# Mutating a minibinder against a FeoA-like protein

The target is the ferrous iron transporter FeoA-like domain-containing protein from unclassified Candidatus Aminicenantes.

Target sequence: MISLLEAPQDKPLRIVAIQGPEGARRRLLSLGLRTGIMVELSSQAPFGGPVLVKDKEKGMCFALGRGIARRIQVDIVDGRK

Starting binder: SRKERIIARAEKLNKQASKKYREAGKTKEADSQEKVFNKYKKKRDVSMAQLLALAFQAILEGDDDVVYAQPISNQ

The two are predicted to dock like this:
Amino acid sequence: MISLLEAPQDKPLRIVAIQGPEGARRRLLSLGLRTGIMVELSSQAPFGGPVLVKDKEKGMCFALGRGIARRIQVDIVDGRK
Amino acid sequence: SRKERIIARAEKLNKQASKKYREAGKTKEADSQEKVFNKYKKKRDVSMAQLLALAFQAILEGDDDVVYAQPISNQ
């Protein structure tokens, strides 16, 4: 598993862990960012800007600060649901 | 059109934040953000344009843990 900040763009990723304080993790859960879902990184600014993520199954996109993105751990998947 | 008005507002927010980044000496951050914003503006991707502008402003204000969510926009 790797940090979302290290993940390749436009590849299917599975969220496998979310680290950090319970309040921050709970807020992500309320927005649908939780372990087990499939997401893809979109294009983003390379110098500390927001991290853009899409959940195509639920039709949602997200902008994340890098503090949150650093704490999201993902696996690169090959098209499995 | 409605999409164009929403993108114009997002662009105004993004430019306001970019100005503050430049005043803080963070020119690379402002340049790269404007380049990515313009990519989604050209695609007329309302949701990404809005998310970029809002998150960029929040990060400037010190919120490294910001999260914004929008439905994926239809083209």

All structures and binding effects here come from computation, not from experiment.

## Round 1: E29N+Y40H+L51G+D65G

With E29N+Y40H+L51G+D65G, the design is far less likely to bind, by the model, than the starting binder, which remains the baseline. Binder Asp65 forms a salt bridge with target Arg71 and a hydrogen bond to the target's Ile68 backbone; glycine makes neither. Binder Gly51 gives up leucine's packing against target Cys61, Phe62 and Ala63. The binder's Asn29 only grazes target Phe47, and its His40 leaves target Ser43 and Leu52 for Gln44. Any of these losses could contribute.

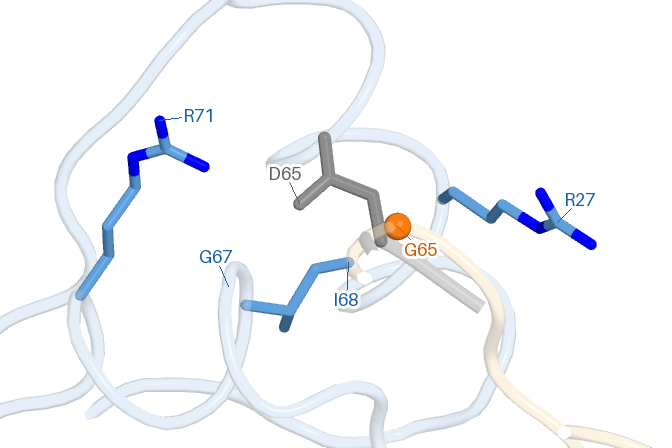
Binder mutation D65G, with the old side chain in gray, the new residue in orange, and target Arg27, Gly67, Ile68 and Arg71 in blue. These views use one predicted model apiece and draw its polar contacts as dashes; some don't hold up in repeat predictions, and the text doesn't count them.

## Round 2: V36H+Y40L+D45E+V67F

The model rates V36H+Y40L+D45E+V67F much less likely to bind than the baseline. Yet new contacts appear: binder His36 hydrogen-bonds to target Ser43, binder Glu45 pairs with target Lys54, and binder Phe67 reaches target Leu33 and Phe62. Meanwhile, binder Leu40 loses most of tyrosine's contact, and binder Asp64 loses its backbone bond to target Arg66. The bulky Phe67 may displace the neighboring loop, but its effect is not isolated.

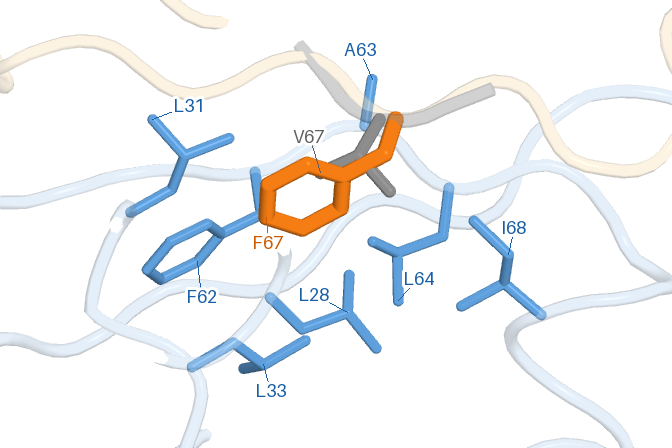
Binder mutation V67F among target Leu28, Leu31, Leu33, Phe62, Leu64 and Ile68.

## Round 3: E29W+K39S+Y68L+I72V

E29W+K39S+Y68L+I72V leaves the predicted chance of binding about the same, and the baseline stands. Binder Trp29 adds contact with target Gly48, while binder Ser39 makes no lasting contact and binder Val72 no longer reaches target Lys54. The binder's Leu68 and Val72 keep their backbone hydrogen bonds to target Ala63 and Gly59, respectively. Such bonds need no particular side chain, which may explain the tolerance.

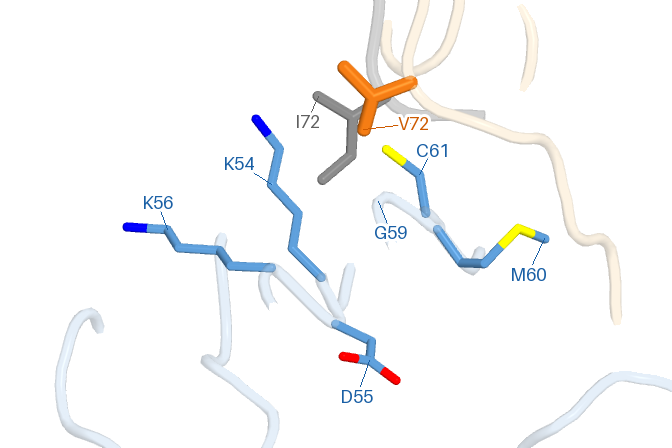
Binder mutation I72V beside target Lys54, Gly59, Met60 and Cys61.

## Round 4: S32E

S32E makes binding less likely, by the model, and is dropped. Ser32, in the binder's second helix, rests against target Ala45 and Pro46; glutamate keeps only the proline contact. Farther along, binder Val36 loses target Gln44 and Ala45, and binder Tyr40 moves its hydrogen bond from target Ser43 to Ser42. A longer, charged side chain may fit poorly here and shift the helix.

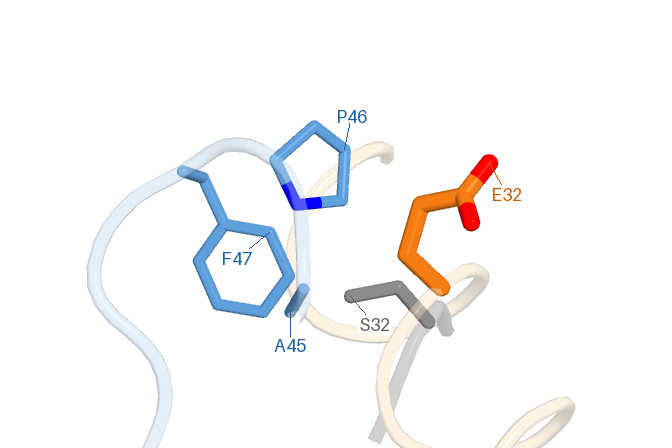
Binder mutation S32E next to target Ala45, Pro46 and Phe47.

## Round 5: Y40F+A55G+F56Y+V66F

The design carrying Y40F+A55G+F56Y+V66F is more likely to bind, by the model, and becomes the baseline. In the binder's loop, Val66 offers only a backbone hydrogen bond to target Gly65. Phenylalanine keeps that bond and lays its ring against target Pro50, Ala63, Leu64 and Gly65.

Binder Gly55 largely withdraws from target Pro50, while binder Tyr56 settles against target Gly49 and Pro50. Binder Phe40 still touches target Leu52 but lacks the hydroxyl that bonds to target Ser43. Aromatic rings pack well against proline and exposed backbone, a plausible source of the gain, though this round cannot apportion credit.

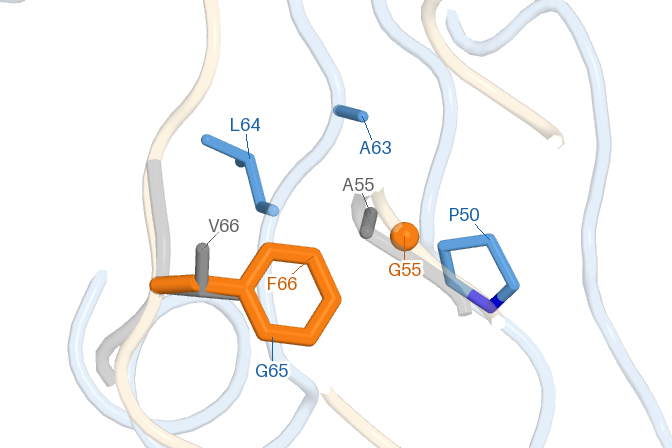
Binder mutations V66F+A55G with target Pro50, Ala63, Leu64 and Gly65.

## Round 6: L52V

After L52V, the model finds binding more likely, so this mutation joins the baseline. Leu52, in the binder's third helix, touches the target's Pro50 and Leu52; valine touches only the latter. Elsewhere, binder Ser32 gains a hydrogen bond to the backbone of target Pro46. The smaller side chain may let the helices seat better, although the contacts alone do not clearly explain the gain.

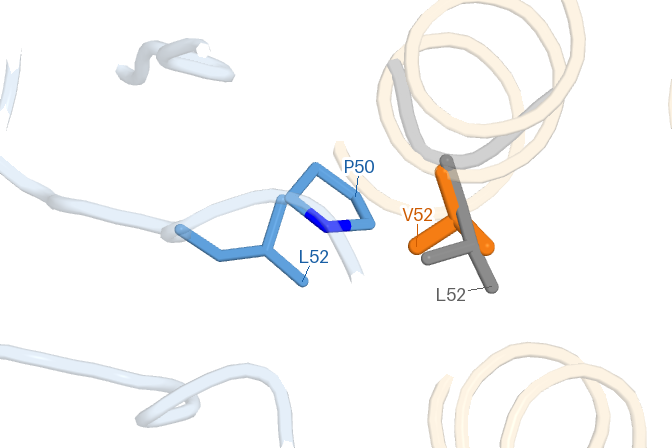
Binder mutation L52V facing target Pro50 and Leu52.

## Round 7: Y68F

Y68F is about as likely to bind as the baseline in the model, and is not kept. This binder strand position holds its backbone hydrogen bond to target Ala63 with either ring, so the hydroxyl appears dispensable. Binder Ile72 also loses contact with target Lys54 at no evident cost.

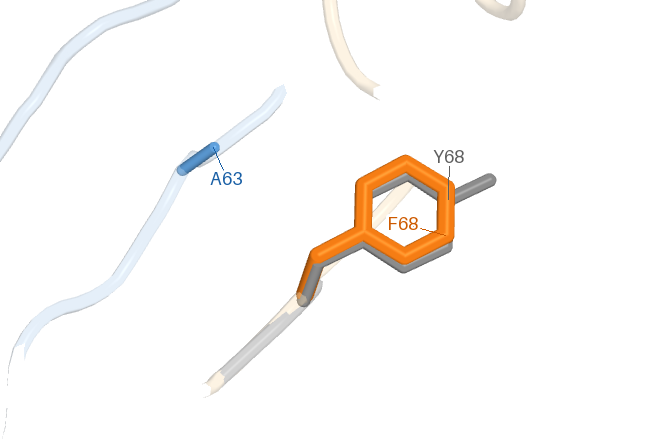
Binder mutation Y68F opposite target Ala63.

## Round 8: F66V

F66V leaves the design far less likely to bind, by the model, so binder Phe66 stays. Valine preserves the backbone bond to target Gly65 but surrenders the packing on target Pro50, Ala63, Leu64 and Gly65. This reversal isolates one mutation from round 5 and suggests that covering this patch with the ring matters greatly in the current baseline.

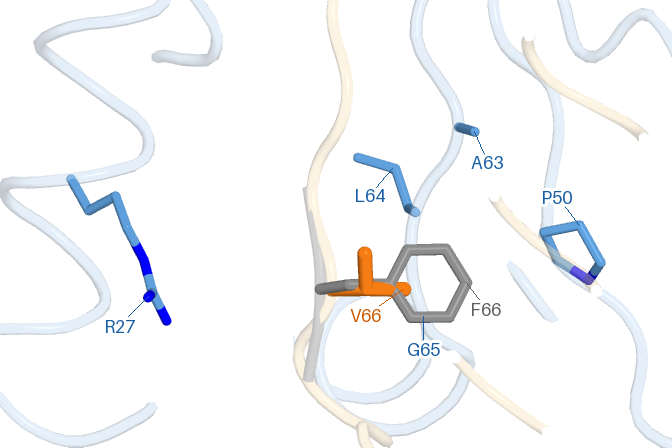
Binder mutation F66V near target Pro50, Ala63, Leu64 and Gly65.

## Round 9: E29S+K39E+S47D+L51I

Predicted binding becomes much less likely with E29S+K39E+S47D+L51I, and the set is discarded. Binder Ser29 scarcely reaches target Phe47, and binder Glu39 loses lysine's hydrogen bond to the target's Ser42 backbone. Binder Asp47 remains peripheral, while binder Ile51 retains contact with target Cys61, Phe62 and Ala63. The added negative charge or isoleucine's different branching could hurt, but the modest contact changes do not account for so large a drop.

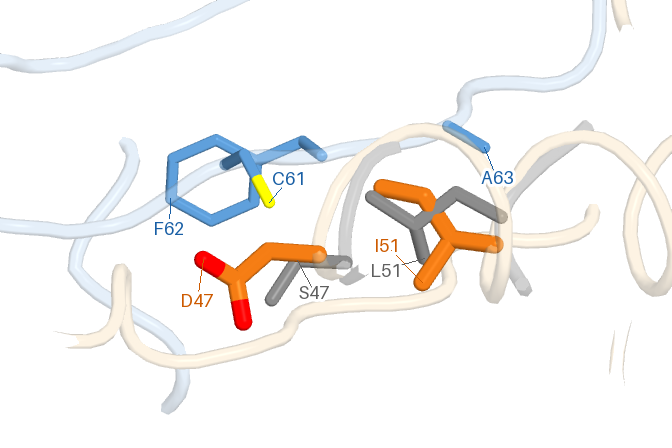
Binder mutations L51I+S47D beside target Cys61, Phe62 and Ala63.

## Round 10: L51E+F66N+Y68W+A69L

By the model, L51E+F66N+Y68W+A69L is far less likely to bind, and the baseline holds. The binder cannot be placed reliably, so its new contacts are unknown. In the baseline, binder Leu51, Phe66 and Ala69 cover the target's largely nonpolar stretch from Cys61 to Gly65. Introducing a charge at binder position 51 and removing the ring at 66 plausibly undermine that packing.

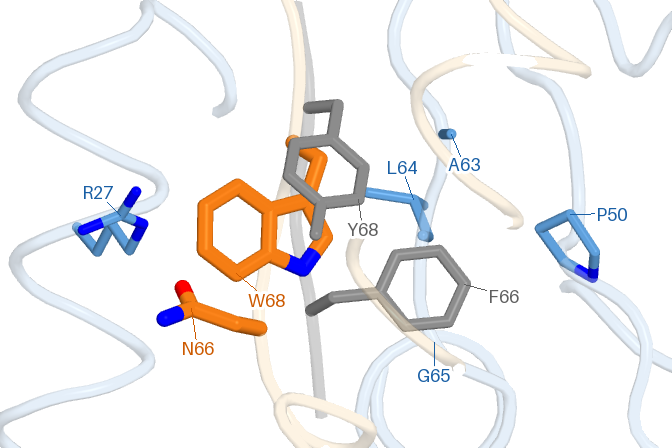
Binder mutations F66N+Y68W, shown with target Pro50, Ala63, Leu64 and Gly65.

## Round 11: A69S

A69S makes no appreciable difference to the modelled likelihood of binding and is not adopted. Alanine and serine both lie against target Phe62, suggesting that this binder strand position accepts a small polar side chain as readily as a methyl group.

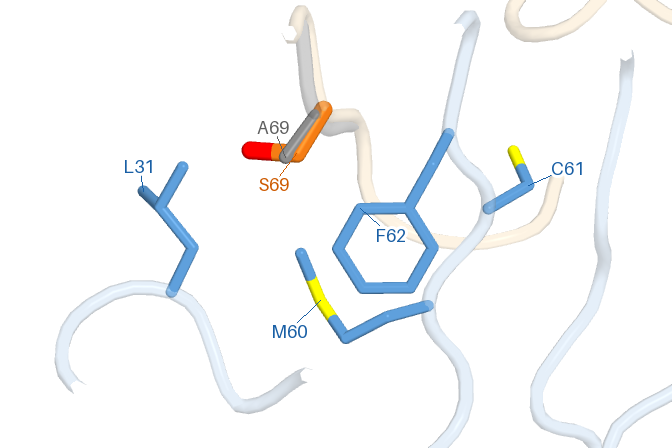
Binder mutation A69S near target Leu31, Met60, Cys61 and Phe62.

## Round 12: D64W

With D64W, binding is about as likely as before, by the model, and the baseline is unchanged. Like aspartate, tryptophan in this binder loop makes backbone hydrogen bonds to target Arg66 and Gly67. It also leans on that arginine, but the extra contact brings no evident benefit.

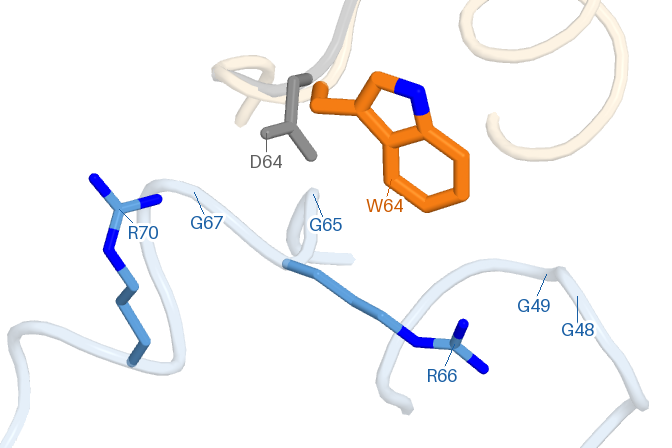
Binder mutation D64W beside target Gly65, Arg66, Gly67 and Arg70.

## Round 13: D64T+V67D+P71Y+I72M

The model judges D64T+V67D+P71Y+I72M far less likely to bind, and none of it carries forward. Binder Val67 sits in a hydrophobic pocket formed by target Leu28, Leu31, Leu64 and Ile68. Of these, aspartate keeps only Leu31, and it forms a salt bridge with target Arg27.

Binder Thr64 and Met72 preserve their predecessors' contacts, and binder Tyr71 gains packing on target Met60. Vacating the pocket is thus the likeliest cause, though it is not isolated, and binder Ser32 also loses its bond to target Pro46.

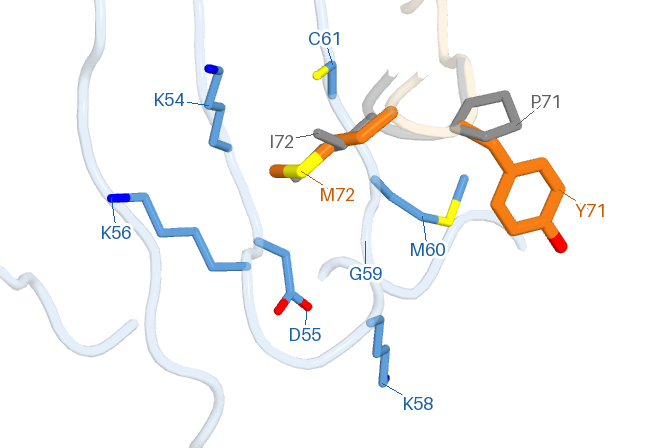
Binder mutations I72M+P71Y with target Lys54, Lys56, Gly59, Met60 and Cys61.

## Round 14: D64S

D64S is neither clearly more nor less likely to bind in the model, so binder Asp64 remains. Serine maintains the backbone bonds to target Arg66 and Gly67. Despite the nearby arginine, a negative charge seems unnecessary here.

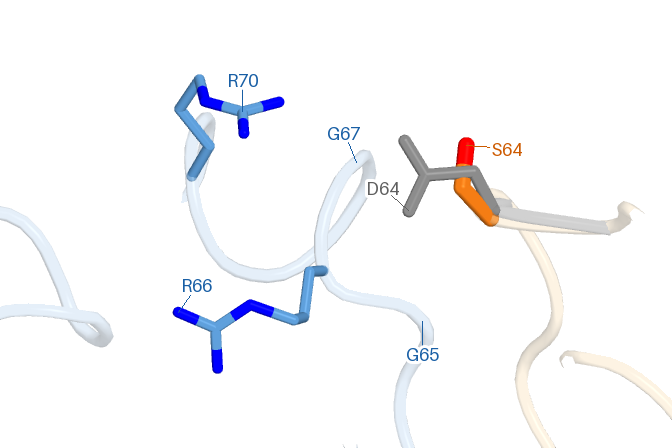
Binder mutation D64S alongside target Gly65, Arg66, Gly67 and Arg70.

## Round 15: D64R

The computed chance of binding holds roughly steady with D64R, and the baseline stays. The backbone bonds to target Arg66 and Gly67 survive even a charge reversal, supporting a main-chain role for this position. Binder Lys39 loses its bond to target Ser42, which suggests that the same loss does not by itself explain round 9.

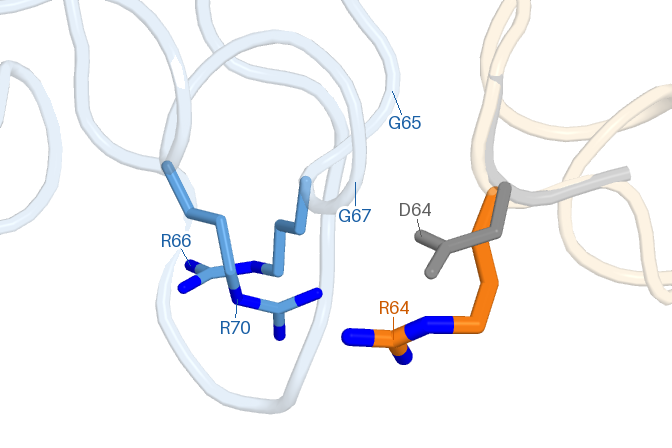
Binder mutation D64R near target Gly65, Arg66, Gly67 and Arg70.

## Round 16: V67L

V67L gives a design about equally likely to bind, by the model, and is not retained. Binder Leu67 keeps target Leu28, Leu31 and Leu64 while trading target Ile68 for Arg27. The pocket apparently accepts either of these aliphatic side chains.

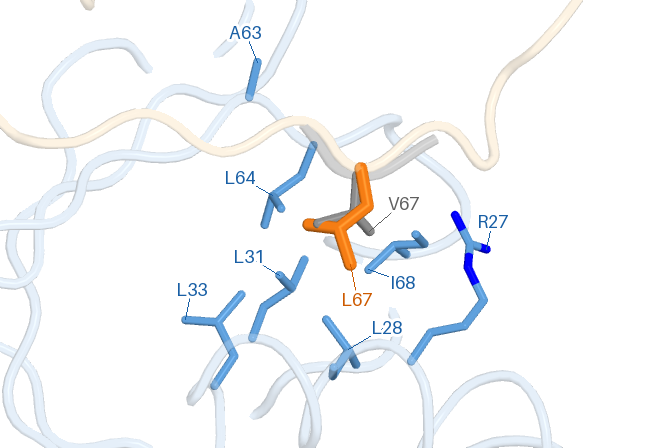
Binder mutation V67L among target Arg27, Leu28, Leu31, Leu64 and Ile68.

## The resulting design: Y40F+L52V+A55G+F56Y+V66F

The best design is the baseline established in round 6. By the model, it is far more likely to bind than the starting binder, and its interface is predicted with confidence.

Final binder: SRKERIIARAEKLNKQASKKYREAGKTKEADSQEKVFNKFKKKRDVSMAQLVALGYQAILEGDDDFVYAQPISNQ

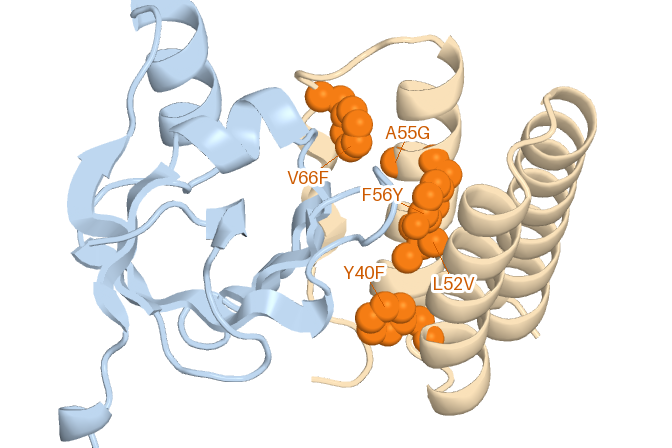
The whole final complex, with the target in pale blue, the binder in pale orange, and side chains that differ from the start as orange spheres.

## What this target wants from a binder

The predictions favor an extended binder segment whose backbone, at positions 64, 66, 68, 70 and 72, hydrogen-bonds along the target from Gly67 back to Gly59. Side-chain choice is broad at binder position 64, and position 68 tolerates tyrosine, phenylalanine or leucine.

The clearest preference is for binder Phe66, covering target Pro50 and Ala63 through Gly65. Binder position 67 suits valine or leucine in the target's leucine-rich pocket, and position 69 accepts alanine or serine. The binder's nonpolar Met48, Leu51 and Ile72 gather around target Cys61. On the binder's helices, valine is favored over leucine at 52 and serine over glutamate at 32, while Phe40 and Tyr56 rest on the target's Leu52 and Pro50, respectively.

The predictions argue against shrinking binder Phe66 to valine. Aspartate or phenylalanine at binder position 67 and replacements of binder Leu51 also warrant caution, although that evidence comes only from combined mutations. Preserving well-fitted nonpolar packing appears to count for more than adding salt bridges.